# Fitting a minibinder to a BamD-like domain

How does a small protein grip a surface that is both greasy and polar? On this BamD-like domain, from an outer membrane lipoprotein of the Bacteroidota/Chlorobiota group, phenylalanines and leucines lay among asparagines and glutamates. A partner had to cover the former while accommodating the latter.

Here is the target: MKSILFLACIVLATGCSRKTDDQYYEDAVEAQKGQEDDEAIELFQEMIKEYPQSPRVPEALYALGSLFQDRKKDFPKAIEMYKRIGEQYPDHATASNALFMVGFINNNELKNVDAARAAYEEFLKKYPSSPLVESARFELANLGKEPAELLKSTEEQRTVR

And here is the starting 63-residue binder: MEAIEYMMKMSKDYERYKEVFEFKKENVKKGKKLKEIFEEVKKKFGKVSKLFQREFFRYVLKQ

Every structure and every change in binding came from computation, with nothing measured. At each step, a script made replacements in the binder, and the variant was compared with the baseline, the best design up to then.

## Step 1: A3G and R54K

We began with A3, which grazed target P131, L132 and S135 from helix 1, and R54 in helix 4. That arginine lay against target F104, N108 and L150, hydrogen-bonded to N108 and formed a salt bridge with E139.

Our calculations indicated that A3G with R54K disfavored complex formation. Lysine kept both polar links but stopped packing against F104 and N108, while G3 slipped off L132. Charge alone may not have replaced arginine's broad, flat tip.

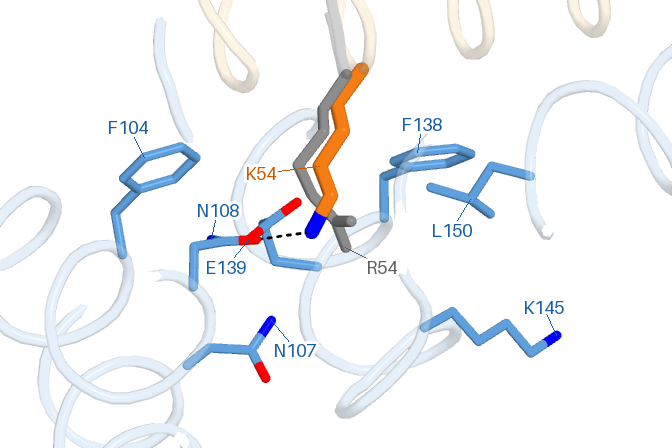
R54K near target F104, N108, E139 and L150, with the old side chain gray, the new one orange and target residues blue. Here and below, any dashes link polar atoms that lie close in one sampled model; the text counts only contacts that most of the models share.

## Step 2: K32W and E55N

The backbone of binder loop residue K32 hydrogen-bonded to target R158, and E55, in helix 4, to target S135.

Under this variant, the predicted interaction was strongly disfavored. No reliable arrangement of the complex emerged, leaving us no contacts with which to judge either replacement.

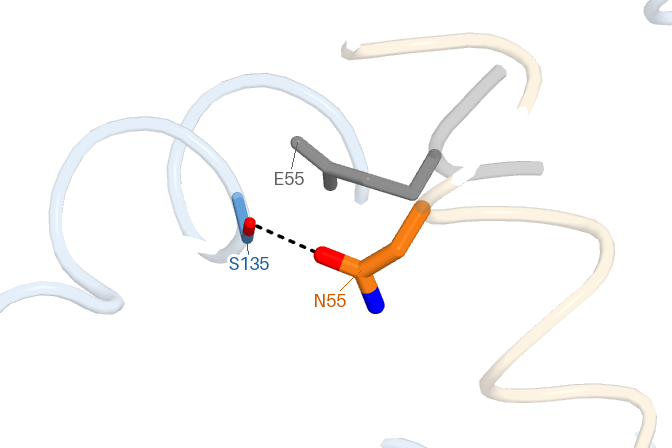
E55N beside target S135.

## Step 3: F57L and K62Y

Both sites were in helix 4, where F57 rested on target L150, L151 and T154, and K62 had no lasting contact.

The computed verdict was a large loss. L57 traded T154 for P147, the new tyrosine reached target F138, and binder K32 lost its bond to R158. The binder may have shifted, though we could not assign that to either replacement.

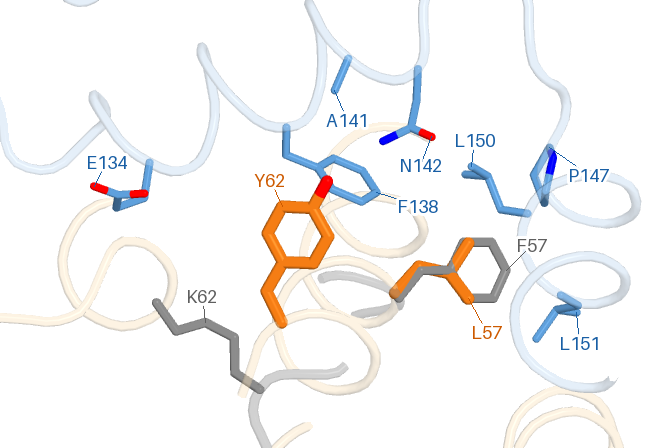
F57L and K62Y near target F138, P147, L150 and L151.

## Step 4: M7V and R54Q

In helix 1, M7 covered target F100 and L132, while R54 held its place among F104, N108, E139 and L150.

The predicted consequence was much weaker binding. Valine only brushed L132, and glutamine kept just the N108 hydrogen bond. Shortening both side chains probably cost nonpolar burial as well as the salt bridge.

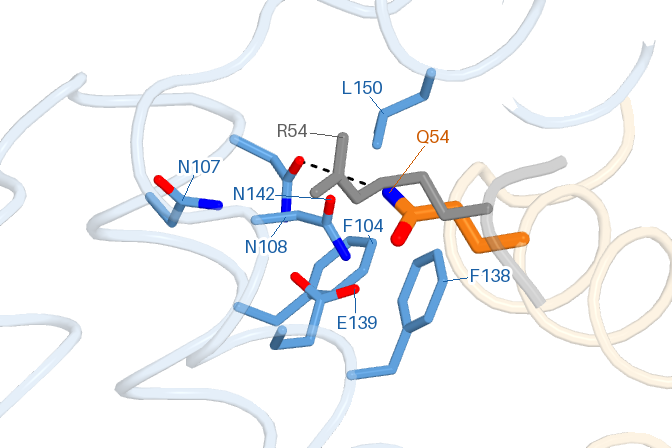
R54Q near target F104, N108, E139 and L150.

## Step 5: A3K and Y6F

Back in helix 1, A3 sat lightly by target P131, L132 and S135. Y6 packed against P131, L132 and N97, and hydrogen-bonded to that asparagine.

This binder was expected to bind far more weakly than the baseline. K3 found a salt bridge with target E134, but F6 lost N97 altogether. Perhaps the tyrosine hydroxyl mattered, or perhaps lysine was too bulky here.

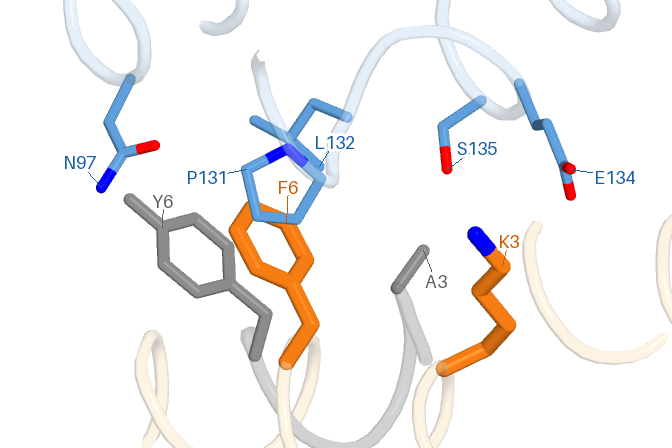
Y6F and A3K near target N97, P131, L132 and E134.

## Step 6: F57L and R58A

Here F57, on target L150, L151 and T154, was replaced along with its helix 4 neighbor R58, which lay against E134 and F138.

Our calculations indicated that the pair favored complex formation, and it became the baseline. L57 kept the old partners and added F138. A58 retained F138, while binder L61 gained F138 and R158. Smaller side chains plausibly let the helix settle around that ring. Since F57L had fared badly alongside K62Y, its company evidently mattered.

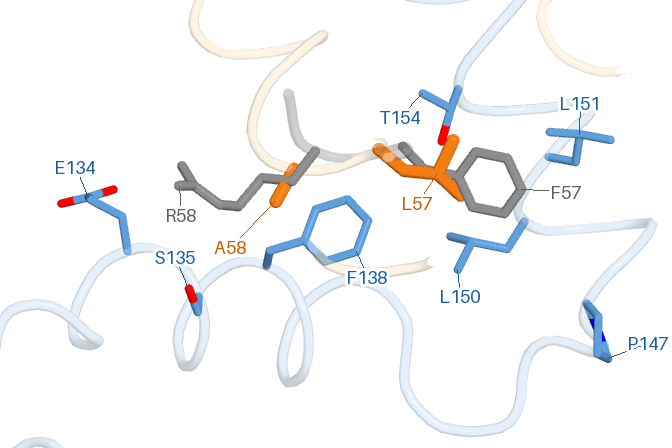
F57L and R58A near target E134, F138, L150, L151 and T154.

## Step 7: M7L and V48L

M7 touched target F100 and L132 from helix 1, whereas V48, in a binder loop, had no regular partner.

With these replacements, the modelled interaction was heavily disfavored. L7 kept only L132, and L48 stayed clear of the target. Farther away, binder K32 lost its bond to R158, and L34 its packing on T154 and E155. This suggested a shift in seating that the local contacts did not explain.

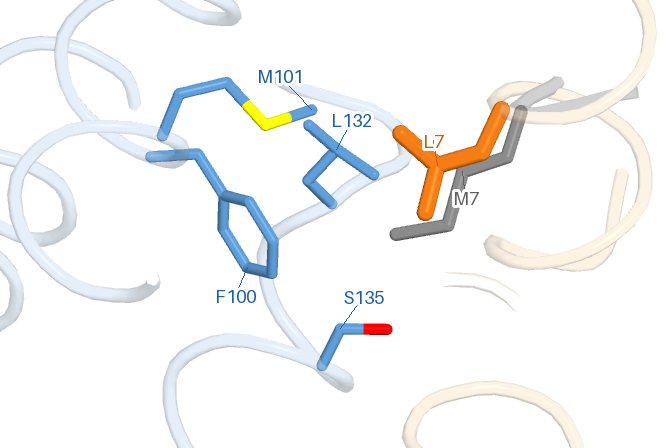
M7L near target F100, M101 and L132.

## Step 8: M7L and E55G

The same methionine, over target F100 and L132, was now replaced together with E55, helix 4's hydrogen-bonding partner for S135.

The verdict from prediction was a severe loss. The complex had no dependable structure, so the cause remained open.

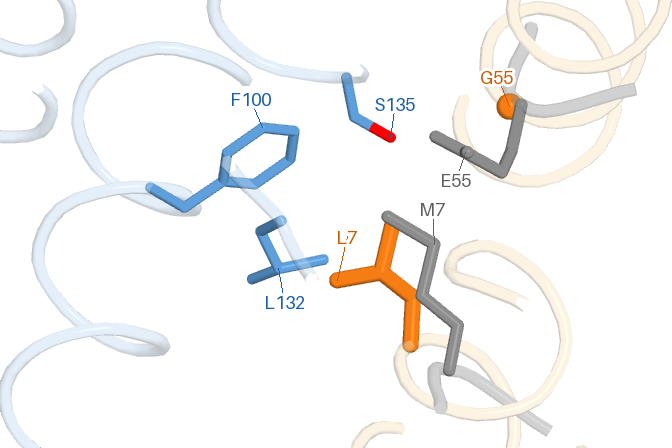
M7L and E55G near target F100, L132 and S135.

## Step 9: K24L and E55G

K24, in helix 2, made no consistent contact with the target, while E55 still bonded to target S135.

The computed consequence was strengthened binding, and both replacements joined the baseline. L24 stayed off the interface, G55 merely skimmed S135, and binder L51 gained target F100. Removing a partly buried charge may have helped, but E55G had also been present in the previous step, so we could not credit it alone.

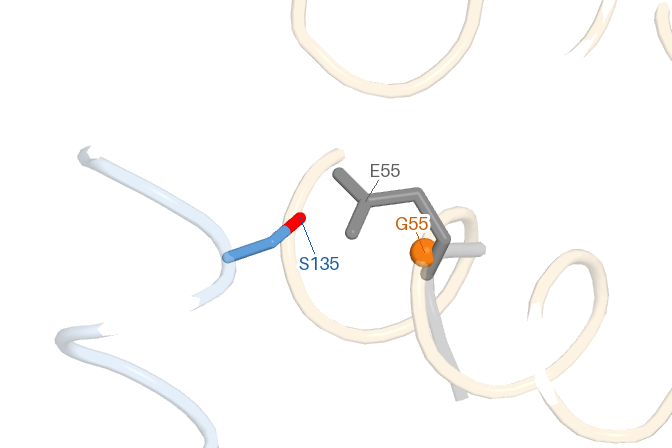
E55G beside target S135.

## Step 10: K35T and L57T

K35, in helix 3, grazed target L151. L57, in helix 4, nestled among F138, L150, L151 and T154.

We evaluated threonine at both sites, and the binder was predicted to bind more weakly than the baseline. T35 packed against L151, but T57 lost L150, and binder K32 and L61 let go of R158. A short, polar side chain probably filled this greasy patch poorly.

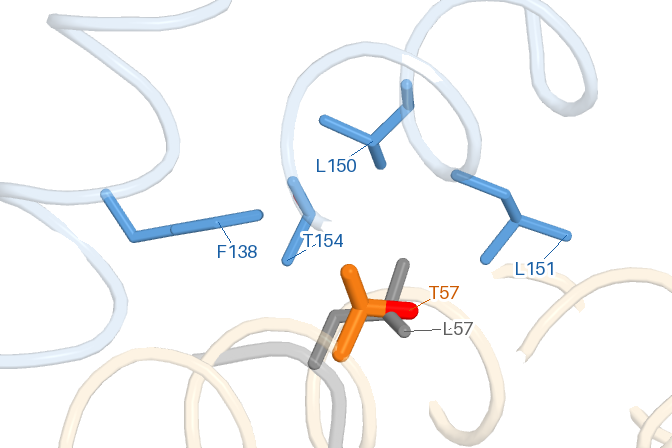
L57T near target F138, L150, L151 and T154.

## Step 11: A3G and M7L

In the current baseline, A3 and M7 of helix 1 each packed only against target L132.

Our calculations indicated that this pair was roughly neutral toward complex formation, and the baseline stood. Leucine preserved the L132 contact, while glycine lightly brushed P131 and L132. Both seemed tolerable here, so the earlier losses with M7L probably depended on the accompanying replacement or the surrounding sequence.

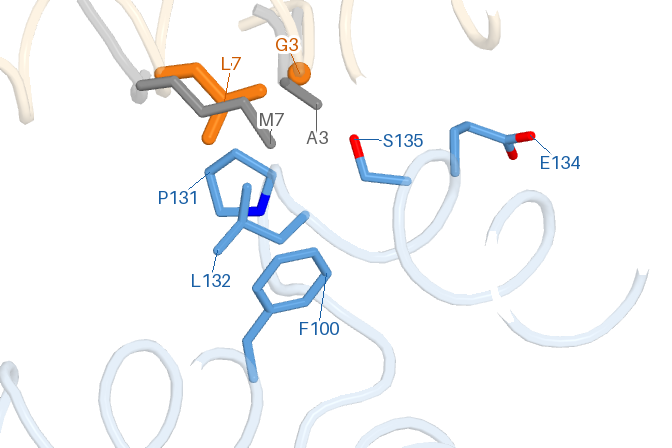
M7L and A3G near target F100, P131 and L132.

## Step 12: Y6S and M10Q

Y6 bonded to target N97 and packed against it, P131 and L132. One turn along helix 1, M10 also leaned on N97.

Under this variant, the computed interaction was sharply disfavored. Serine kept a hydrogen bond to N97 but none of the packing, and Q10 had no stable contact. Taken with step 5, this hinted that position 6 needed both ring and hydroxyl, although neither was tested alone.

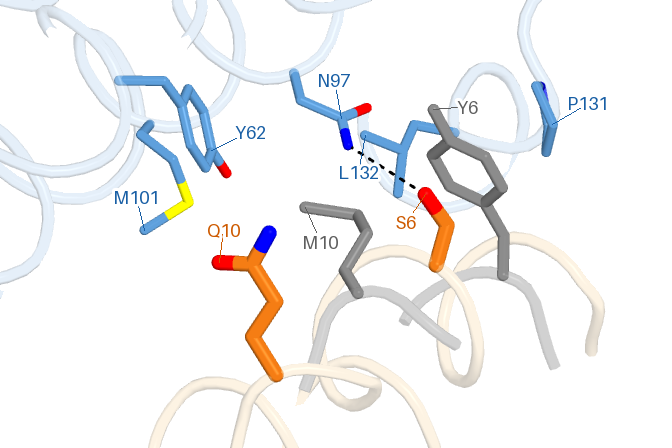
Y6S and M10Q near target N97, P131 and L132.

## Step 13: A3G and R54Y

A3 rested on target L132. In helix 4, R54 combined packing on F104, N108 and L150 with polar links to N108 and E139.

The modelled verdict was a loss. Tyrosine preserved the packing but neither polar link, the reverse of lysine, and G3 made only glancing contacts. Because A3G had been part of a neutral pair, position 54 was the likelier cause, with arginine apparently doing both jobs.

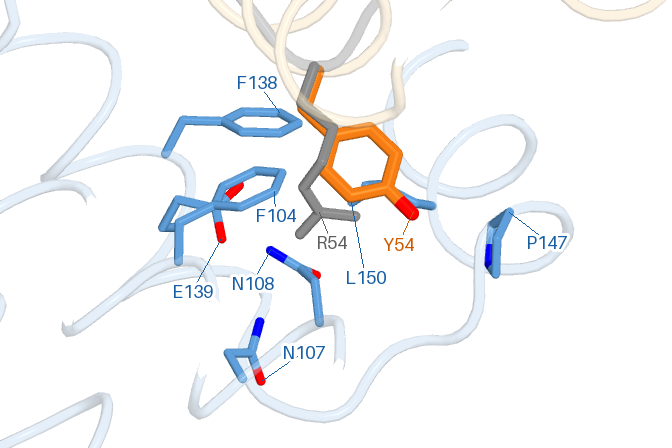
R54Y near target F104, N108, E139 and L150.

## Step 14: L34Q and K35F

In helix 3, L34 packed against target T154, E155 and R158, with a backbone hydrogen bond to E155. Beside it, K35 just reached L151.

The expected consequence was greatly weakened binding. F35 settled on L151, but Q34 made only faint contacts, and the backbone bonds from positions 32 and 34 disappeared. Leucine's nonpolar bulk may have anchored this end of the binder.

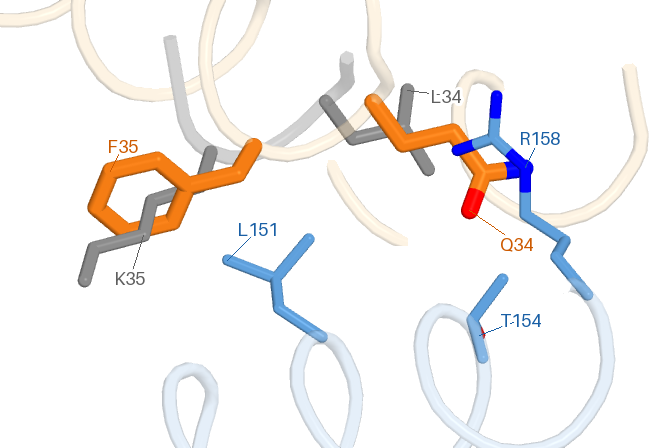
L34Q and K35F near target L151, T154 and R158, with the old binder laid onto the new pose.

## Step 15: L51R and R54G

On helix 4, L51 covered target F100, M101 and F104, next to R54 with its links to N108 and E139.

This binder was predicted to bind much more weakly than the baseline, and it yielded no trustworthy complex. Placing a charge on a greasy patch while deleting the arginine side chain could explain that, though we had no contacts to check.

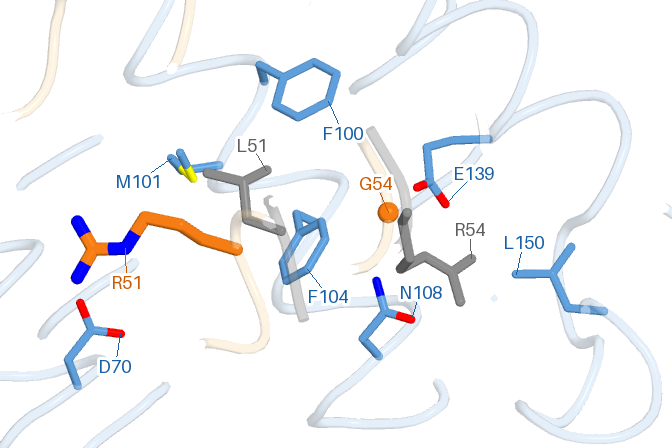
L51R and R54G near target F100, M101, F104 and E139, with the variant laid onto the earlier design's pose.

## Step 16: M10T and L51F

M10, in helix 1, leaned on target N97, while L51 lay over F100, M101 and F104.

Our calculations indicated that these replacements disfavored complex formation. F51 kept leucine's partners and added L132, but T10 no longer held N97. Either that loss outweighed the extra packing, or the ring fitted less comfortably than its contacts suggested.

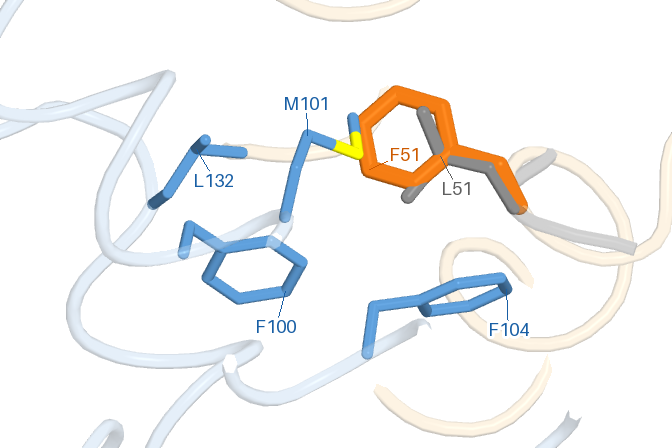
L51F near target F100, M101, F104 and L132.

## Step 17: L51E and L61A

These helix 4 leucines served separate patches: L51 on target F100, M101 and F104, and L61 on F138, T154, Q157 and R158.

Under this variant, the predicted interaction was disfavored. E51 hydrogen-bonded to target Q69 but lost F100 and approached the like-charged D70. A61 kept only F138 among its old partners, adding a backbone bond to R161. The new bonds probably did not repay the repulsion and lost burial.

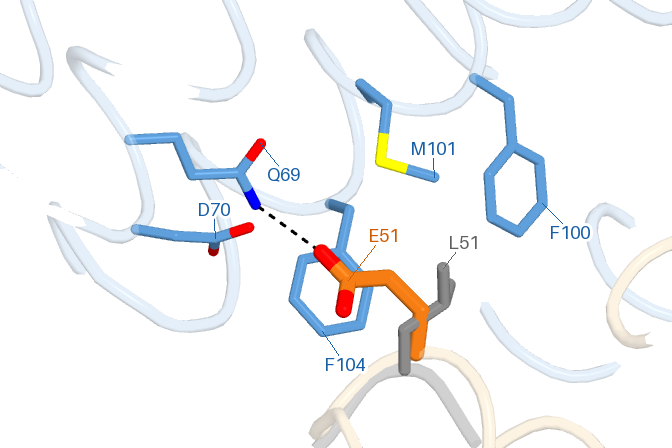
L51E near target Q69, D70, F100, M101 and F104.

## What this target wants from a binder

The best design came from step 9 and carried K24L, E55G, F57L and R58A. It was predicted to bind better than the start, with a confidently modelled interface.

Its sequence was: MEAIEYMMKMSKDYERYKEVFEFLKENVKKGKKLKEIFEEVKKKFGKVSKLFQRGFLAYVLKQ

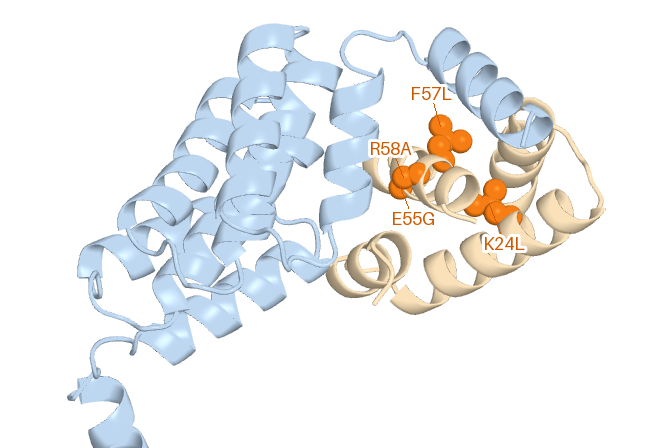
The final complex, with the target pale blue, the binder pale orange and side chains that differ from the start as orange spheres.

Because replacements came in pairs, these lessons remained inferences. The predictions favored a largely nonpolar face on helix 4: leucine at 51 over target F100, M101 and F104, and leucines at 57 and 61 with a small alanine at 58 around target F138 and T154. Within that face, they favored arginine at 54, which could pack against F104 and L150 while bonding to N108 and E139. Glutamate at 55 appeared dispensable, at least alongside K24L.

On the flanks, the predictions favored Y6 and M10 against target N97, and L34 against T154, E155 and R158, with the nearby backbone bonds intact. They argued against charge at 51, polar side chains at 34 or 57, and shortening 6, 10 or 61. A new salt bridge or aromatic contact was repeatedly not enough when the variant gave up established packing elsewhere.